Engineer: How does a nanobody hold a surface that mixes greasy side chains with polar and acidic ones? The target is a putative nucleic acid-binding protein from Alphaproteobacteria.

Target sequence: MPPIGLSSIVAHELYFGAHKSAKVQHNLETLRLLFADFPILDFDQRDAFTAGEVRAVLAVKGTPIGPYNALIAGQAKARGLVLVTNNLDEFNRVDGLRVEDWSVDQGAPS

Starting nanobody: QLQLVESGGGLVQAGGSLRLSCTASGRSLQLGWFRQGPGKEREFVARIHTVLGFKYYADSVKGRFTISRDNAKNTLYLQMNSLKSEDTAVYYCAAGLRSSGFSVDDVNSWGKGTRVTVSS

The predicted pose of the binder on its target:
Amino acid sequence: MPPIGLSSIVAHELYFGAHKSAKVQHNLETLRLLFADFPILDFDQRDAFTAGEVRAVLAVKGTPIGPYNALIAGQAKARGLVLVTNNLDEFNRVDGLRVEDWSVDQGAPS
Amino acid sequence: QLQLVESGGGLVQAGGSLRLSCTASGRSLQLGWFRQGPGKEREFVARIHTVLGFKYYADSVKGRFTISRDNAKNTLYLQMNSLKSEDTAVYYCAAGLRSSGFSVDDVNSWGKGTRVTVSS
């Protein structure tokens, strides 16, 4: 299996979910274990450049995606990474981004 | 400590389908299924990452079995289609606390198992 990194933007969304939940400390401890297992990919200036471009292109086309998803997409695109997500509807709008969904049954050879 | 309770096993004709369920309580980053056939070692079948949703299958079941999870009920499912006599085994629900590895040695908690018998 290829190496997996976790976007800091995704980490922020997970922290938000934990902090608003009924079981804050339980869910924060779950995230502590999760983040110990995967490197976190910090959002840097080159990621920001590409994310800005992604967002602008989609806005011009009239097919915007969620603003946090634009940051995630920009990071993956800037770094030449395959984005693993179940939100194919939005992320497939991003030109030059390879997207895979590991939450569905794999019908094609690996 | 995690508690894992399986159900849904039974006798089924080859080519048929069954759906196994496992109610999980407690914290785990991975949930999955193993099976142990007569005279064989316990082997991996499928797993799902409880936060990230990633699914993995043993080659022998790819395309026939589907793992899924209902987060609201904290229930793990294994939909088994196109069953073969080789699928006859005791199926165990399994939980791992960490994201890396899901061999027998990585599993922190096991269910009691549910028997699936596939007849020809």

Analyst: It has to bury the former while giving the latter partners or water. All structures and binding effects here are computed, with no experimental test. Numbering is sequential along each chain, not an antibody scheme. Each variant is compared with the reference, the best design so far.

Engineer: Binder Val51 touches target Leu34, and binder Phe54 lies against target Val84 and Trp102. What does Val51Trp/Phe54Val do to engagement?

Analyst: Probably much weaker engagement, with no reliable placement on the target. Crowding at 51 or lost bulk at 54 could be responsible.

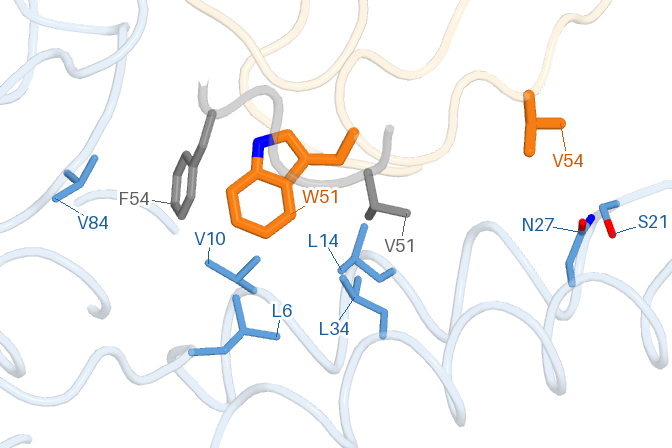
Val51Trp/Phe54Val, with old side chains gray, new ones orange, and target residues including Leu14, Leu34 and Val84 blue. Each close-up shows one of several predicted models, with close polar atoms joined by dashes; only those that persist from model to model count as bonds in the text.

Engineer: Phe54Ile/Tyr56Asn replaces that same phenylalanine and a tyrosine touching target Met1. What is the impact?

Analyst: Predicted binding strength decreases. The docking is uncertain, and the loss of two rings together leaves the cause open.

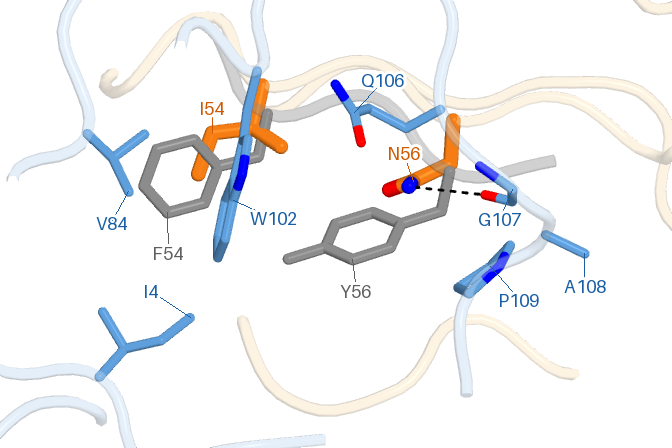
Phe54Ile/Tyr56Asn near target Val84, Trp102 and Gln106.

Engineer: Binder Arg27 hydrogen-bonds to target His26 and Thr30 and rests against Glu29 in the same helix. How would you summarise Arg27Gln?

Analyst: Reduced binding is expected, with no dependable pose. Glutamine, shorter and neutral, may be unable to span those partners.

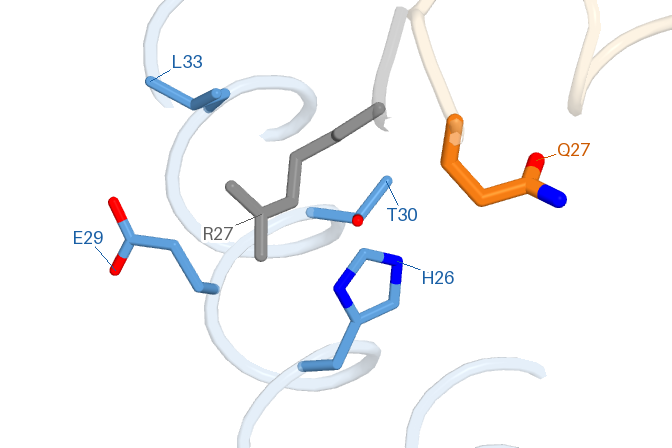
Arg27Gln overlaid on the reference pose, beside target His26, Glu29 and Thr30.

Engineer: Does Phe54Pro, at the contact with target Val84 and Trp102, do anything to binding?

Analyst: Yes, it likely weakens it, and the complex is poorly defined. Proline removes the aromatic surface and may also distort the loop.

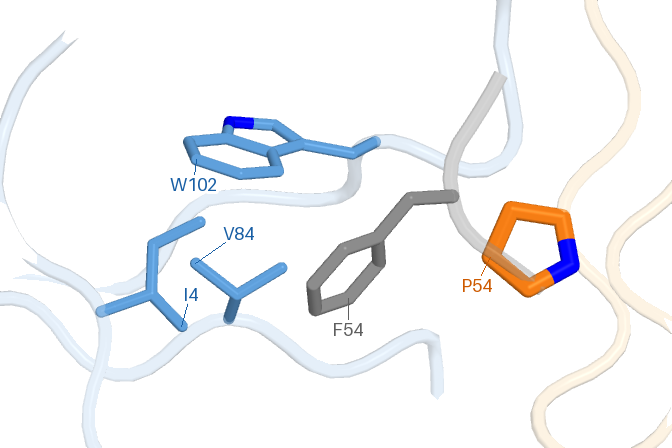
Phe54Pro near target Ile4, Val84 and Trp102.

Engineer: What do you predict for Phe54Trp, at that same contact?

Analyst: Probably stronger engagement, making this the reference. Tryptophan keeps target Val84 and Trp102 and adds Ile4 and Phe38, so its larger ring system seems to fill this hydrophobic patch more fully.

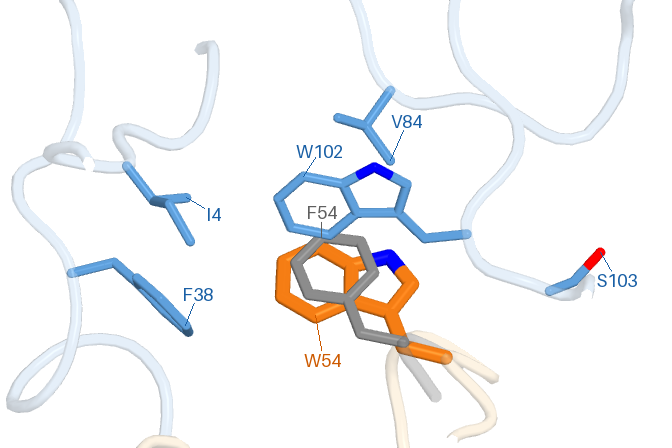
Phe54Trp among target Ile4, Phe38, Val84 and Trp102.

Engineer: Binder Arg98 forms a salt bridge with target Asp37. How does Arg98Tyr affect binding strength?

Analyst: It falls sharply in the prediction, and no trustworthy pose emerges. Losing the positive charge opposite the aspartate is a plausible cause.

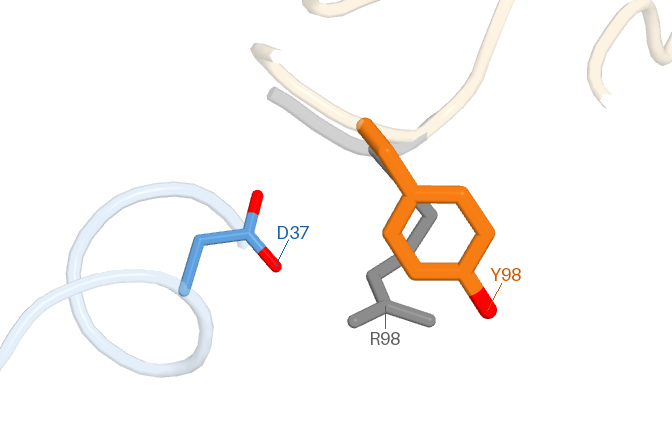
Arg98Tyr overlaid on the reference pose, beside target Asp37.

Engineer: Binder Val51 now touches target Leu14 and Leu34, while binder Ser100 has no steady partner. What is the consequence of Val51Ile/Ser100Tyr?

Analyst: Enhanced binding is predicted, and both swaps enter the reference. Ile51 meets target Thr30 and Leu34, and Tyr100 leans on target Asp37. Either may bury more surface, but their contributions cannot be separated.

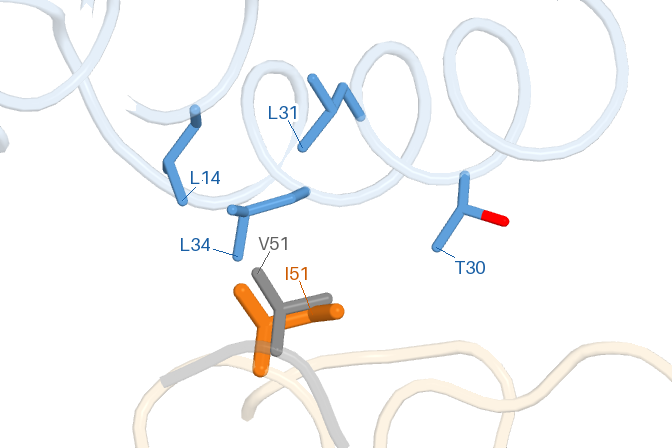
Val51Ile near target Leu14, Thr30 and Leu34.

Engineer: Binder Arg27 bonds to target His26 and Thr30, and binder Leu29 nestles against target Leu33 and Leu34. Does Arg27Ser/Leu29Pro matter?

Analyst: Yes, it greatly weakens modelled binding and leaves the placement uncertain. Both swaps probably remove contact with the same target helix.

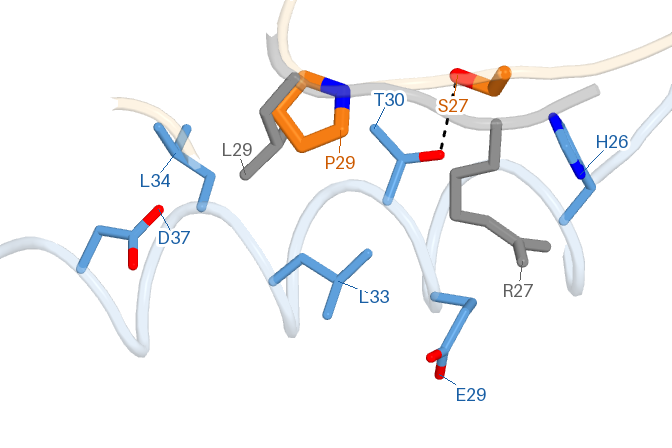
Arg27Ser/Leu29Pro beside target His26, Thr30, Leu33 and Leu34.

Engineer: Binder Tyr56 currently contacts target Gln106. What should Tyr56Arg do?

Analyst: Probably strengthen engagement, and it becomes the reference. Arg56 reaches target Ser110, at the chain's end. Elsewhere, binder Arg47 hydrogen-bonds to the backbone of target Pro109, binder Lys62 forms a salt bridge with target Asp105, and binder Gly101 pairs backbones with target Ser110. The arginine may help settle the target's tail against the nanobody.

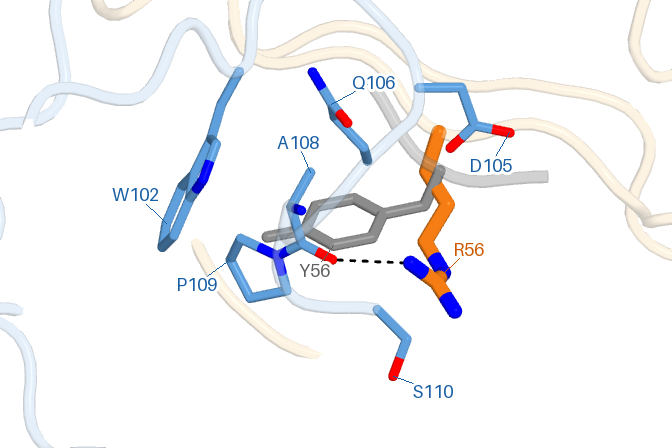
Tyr56Arg near target Asp105, Gln106, Pro109 and Ser110.

Engineer: Binder Trp54 covers its hydrophobic patch plus target Pro109, while binder Leu97 grazes target Leu33. What is the impact of Trp54Tyr/Leu97Ile?

Analyst: Computed binding strength drops steeply. Tyr54 retains only target Trp102, and Ile97 brushes target Asp37. Binder Leu52 gains target Leu6, but binder Arg56 loses target Ser110. The smaller ring is a likely culprit, though it is not tested alone.

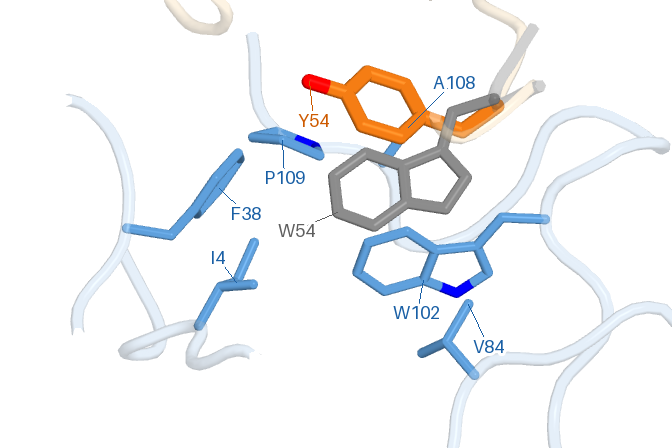
Trp54Tyr among target Ile4, Phe38, Val84 and Trp102.

Engineer: Binder Gly101 shares a backbone hydrogen bond with target Ser110. Your summary of Gly101Glu?

Analyst: Reduced binding, by prediction. The bond disappears and glutamate only skims that serine. There may be little tolerance for a side chain or negative charge beside the target's terminus.

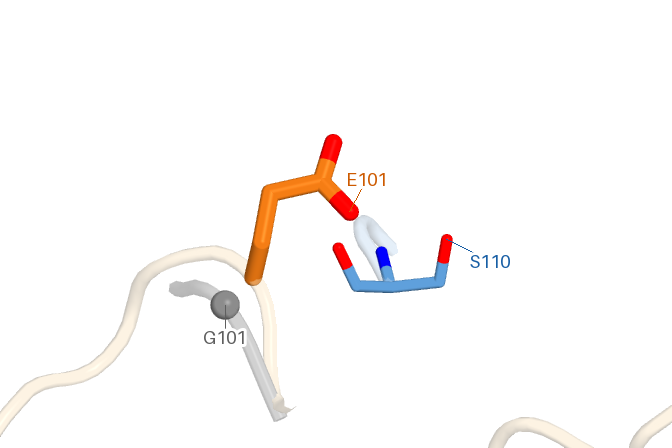
Gly101Glu beside target Ser110.

Engineer: Binder Gly26 hardly reaches target His26, and binder Arg56 rests on target Ser110. Does Gly26His/Arg56Ser change anything?

Analyst: Yes, expected binding is far weaker. The new histidine remains marginal, and Ser56 only brushes the target's tail from Asp105 to Ala108. Binder Arg27 loses target Leu33, and binder Arg47 loses its bond to target Pro109. A looser tail may contribute, but so may the histidine.

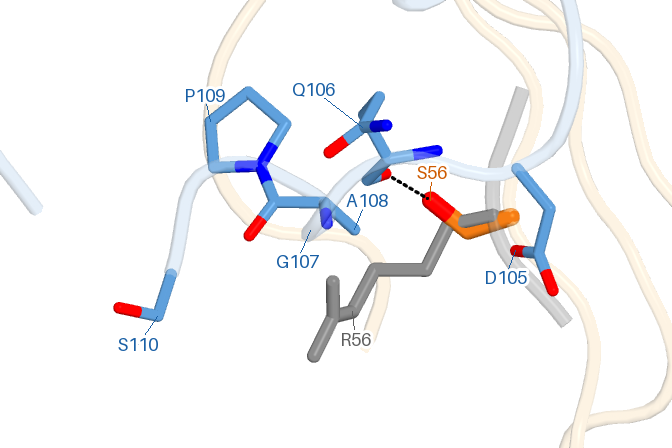
Arg56Ser beside target residues Asp105 through Ser110.

Engineer: Binder Tyr100 lies against target Asp37. What do you expect from Tyr100Arg?

Analyst: Probably little change in engagement, so the reference keeps tyrosine. Arg100 finds no steady partner. Binder Lys55 gains a backbone bond with target Ala108, while binder Arg47, Lys62 and Gly101 lose their bonds to the tail. These contacts do not readily explain the even result.

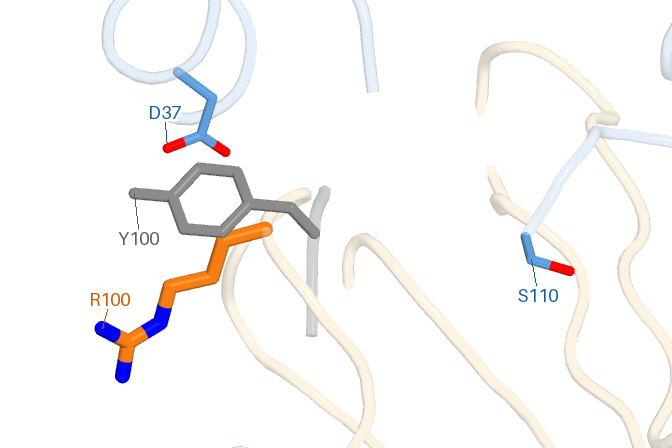
Tyr100Arg with target Asp37 and Ser110.

Engineer: How does Leu29Pro alone affect binding, given that leucine's contact with target Leu33 and Leu34?

Analyst: Predicted strength decreases greatly, with no credible docking. Proline offers less hydrophobic reach and restricts the backbone, and either could matter.

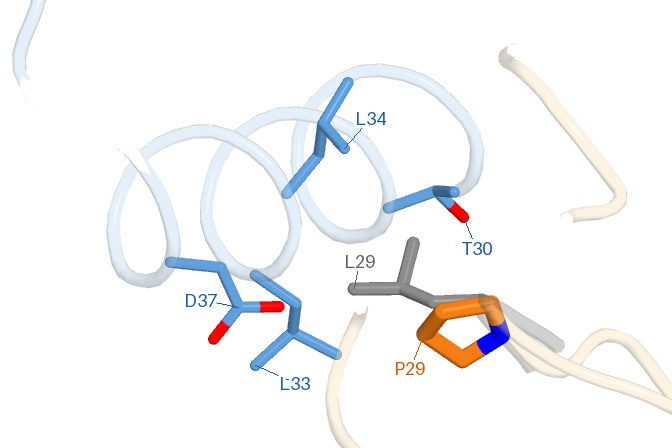
Leu29Pro near target Leu33 and Leu34.

Engineer: Binder Gly26 grazes target His26, and binder Arg98 now only just meets target Asp37. What follows from Gly26Ala/Arg98Ser?

Analyst: Greatly reduced binding is predicted, and the pose is unresolved. Such light contacts do not explain it, though loop shape or longer-range charge attraction might.

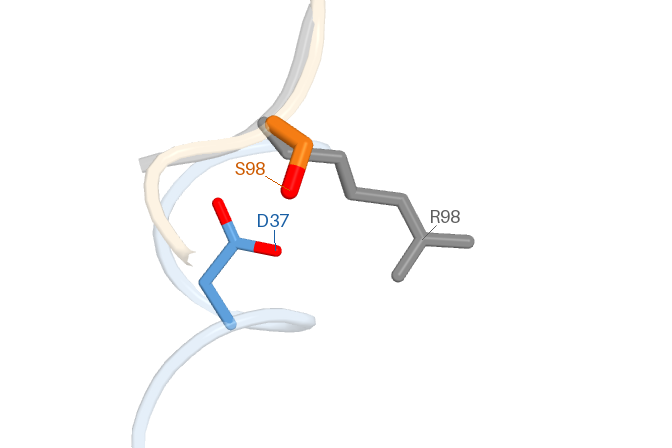
Arg98Ser overlaid on the reference pose, beside target Asp37.

Engineer: Trp54Ile/Leu97Glu replaces the ring on the hydrophobic patch and the leucine skimming target Leu33. Does that affect binding?

Analyst: Yes, it likely weakens it severely. The pose shifts, Ile54 keeps only target Trp102, and Glu97 grazes target Asp37. Binder Arg27, Arg47 and Arg56 also lose contacts. An underfilled patch and repulsion between acids are both plausible.

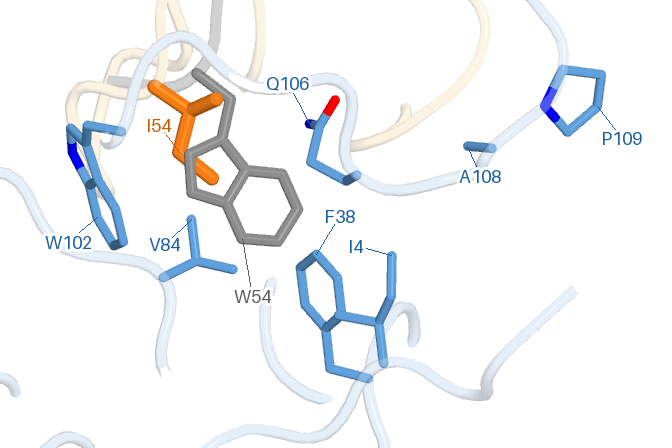
Trp54Ile among target Ile4, Phe38, Val84 and Trp102.

Engineer: Binder Gly53 lightly touches target Trp102 and Ser103. Binder Ser99 hydrogen-bonds to target Asp37 and contacts target Phe38. What is your prediction for Gly53Ser/Ser99His?

Analyst: Probably much weaker engagement, without a reliable pose. Both swaps add bulk where room may be scarce, and histidine could disrupt the bonds to the aspartate.

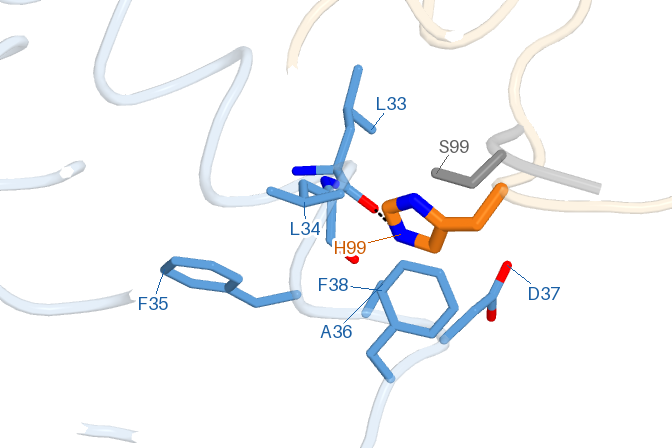
Ser99His near target Leu34, Asp37 and Phe38.

Engineer: Which design comes out best overall?

Analyst: The one carrying Val51Ile/Phe54Trp/Tyr56Arg/Ser100Tyr. Its predicted binding is far better than the start's, with moderate confidence in the interface.

Final sequence: QLQLVESGGGLVQAGGSLRLSCTASGRSLQLGWFRQGPGKEREFVARIHTILGWKRYADSVKGRFTISRDNAKNTLYLQMNSLKSEDTAVYYCAAGLRSYGFSVDDVNSWGKGTRVTVSS

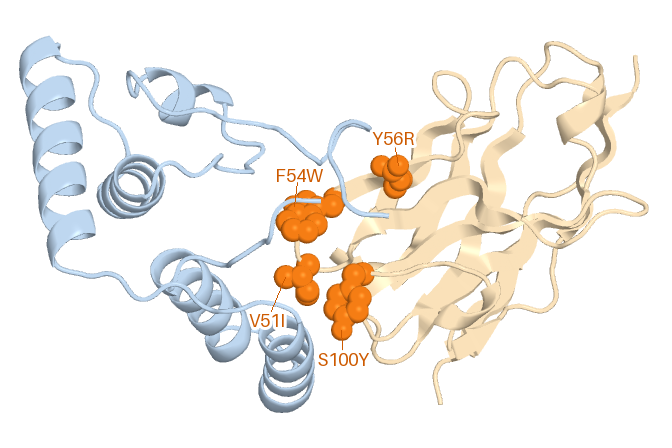
The final complex, with the target pale blue, the binder pale orange and the side chains that differ from the start as orange spheres.

Engineer: So what does this target want from a binder?

Analyst: The predictions favor a hydrophobic centre with polar edges. At binder position 54, tryptophan does best of the residues tried, spanning target Ile4, Phe38, Val84, Trp102 and Pro109. Binder Leu29, Ile51 and Leu52 supply aliphatic cover around target Leu34.

At the edges, they favor the long Arg27 along the target helix, and the small, hydrogen-bonding Ser99 at target Asp37, with binder Arg98 retained nearby. Binder Arg56 and Gly101 suit the target's tail, while position 100 accepts tyrosine or arginine.

They disfavor smaller residues at 54, proline at 29, glutamine at 27, tyrosine at 98 and glutamate at 101. Caution about changing binder positions 26, 53, 97 and 99 rests only on paired swaps.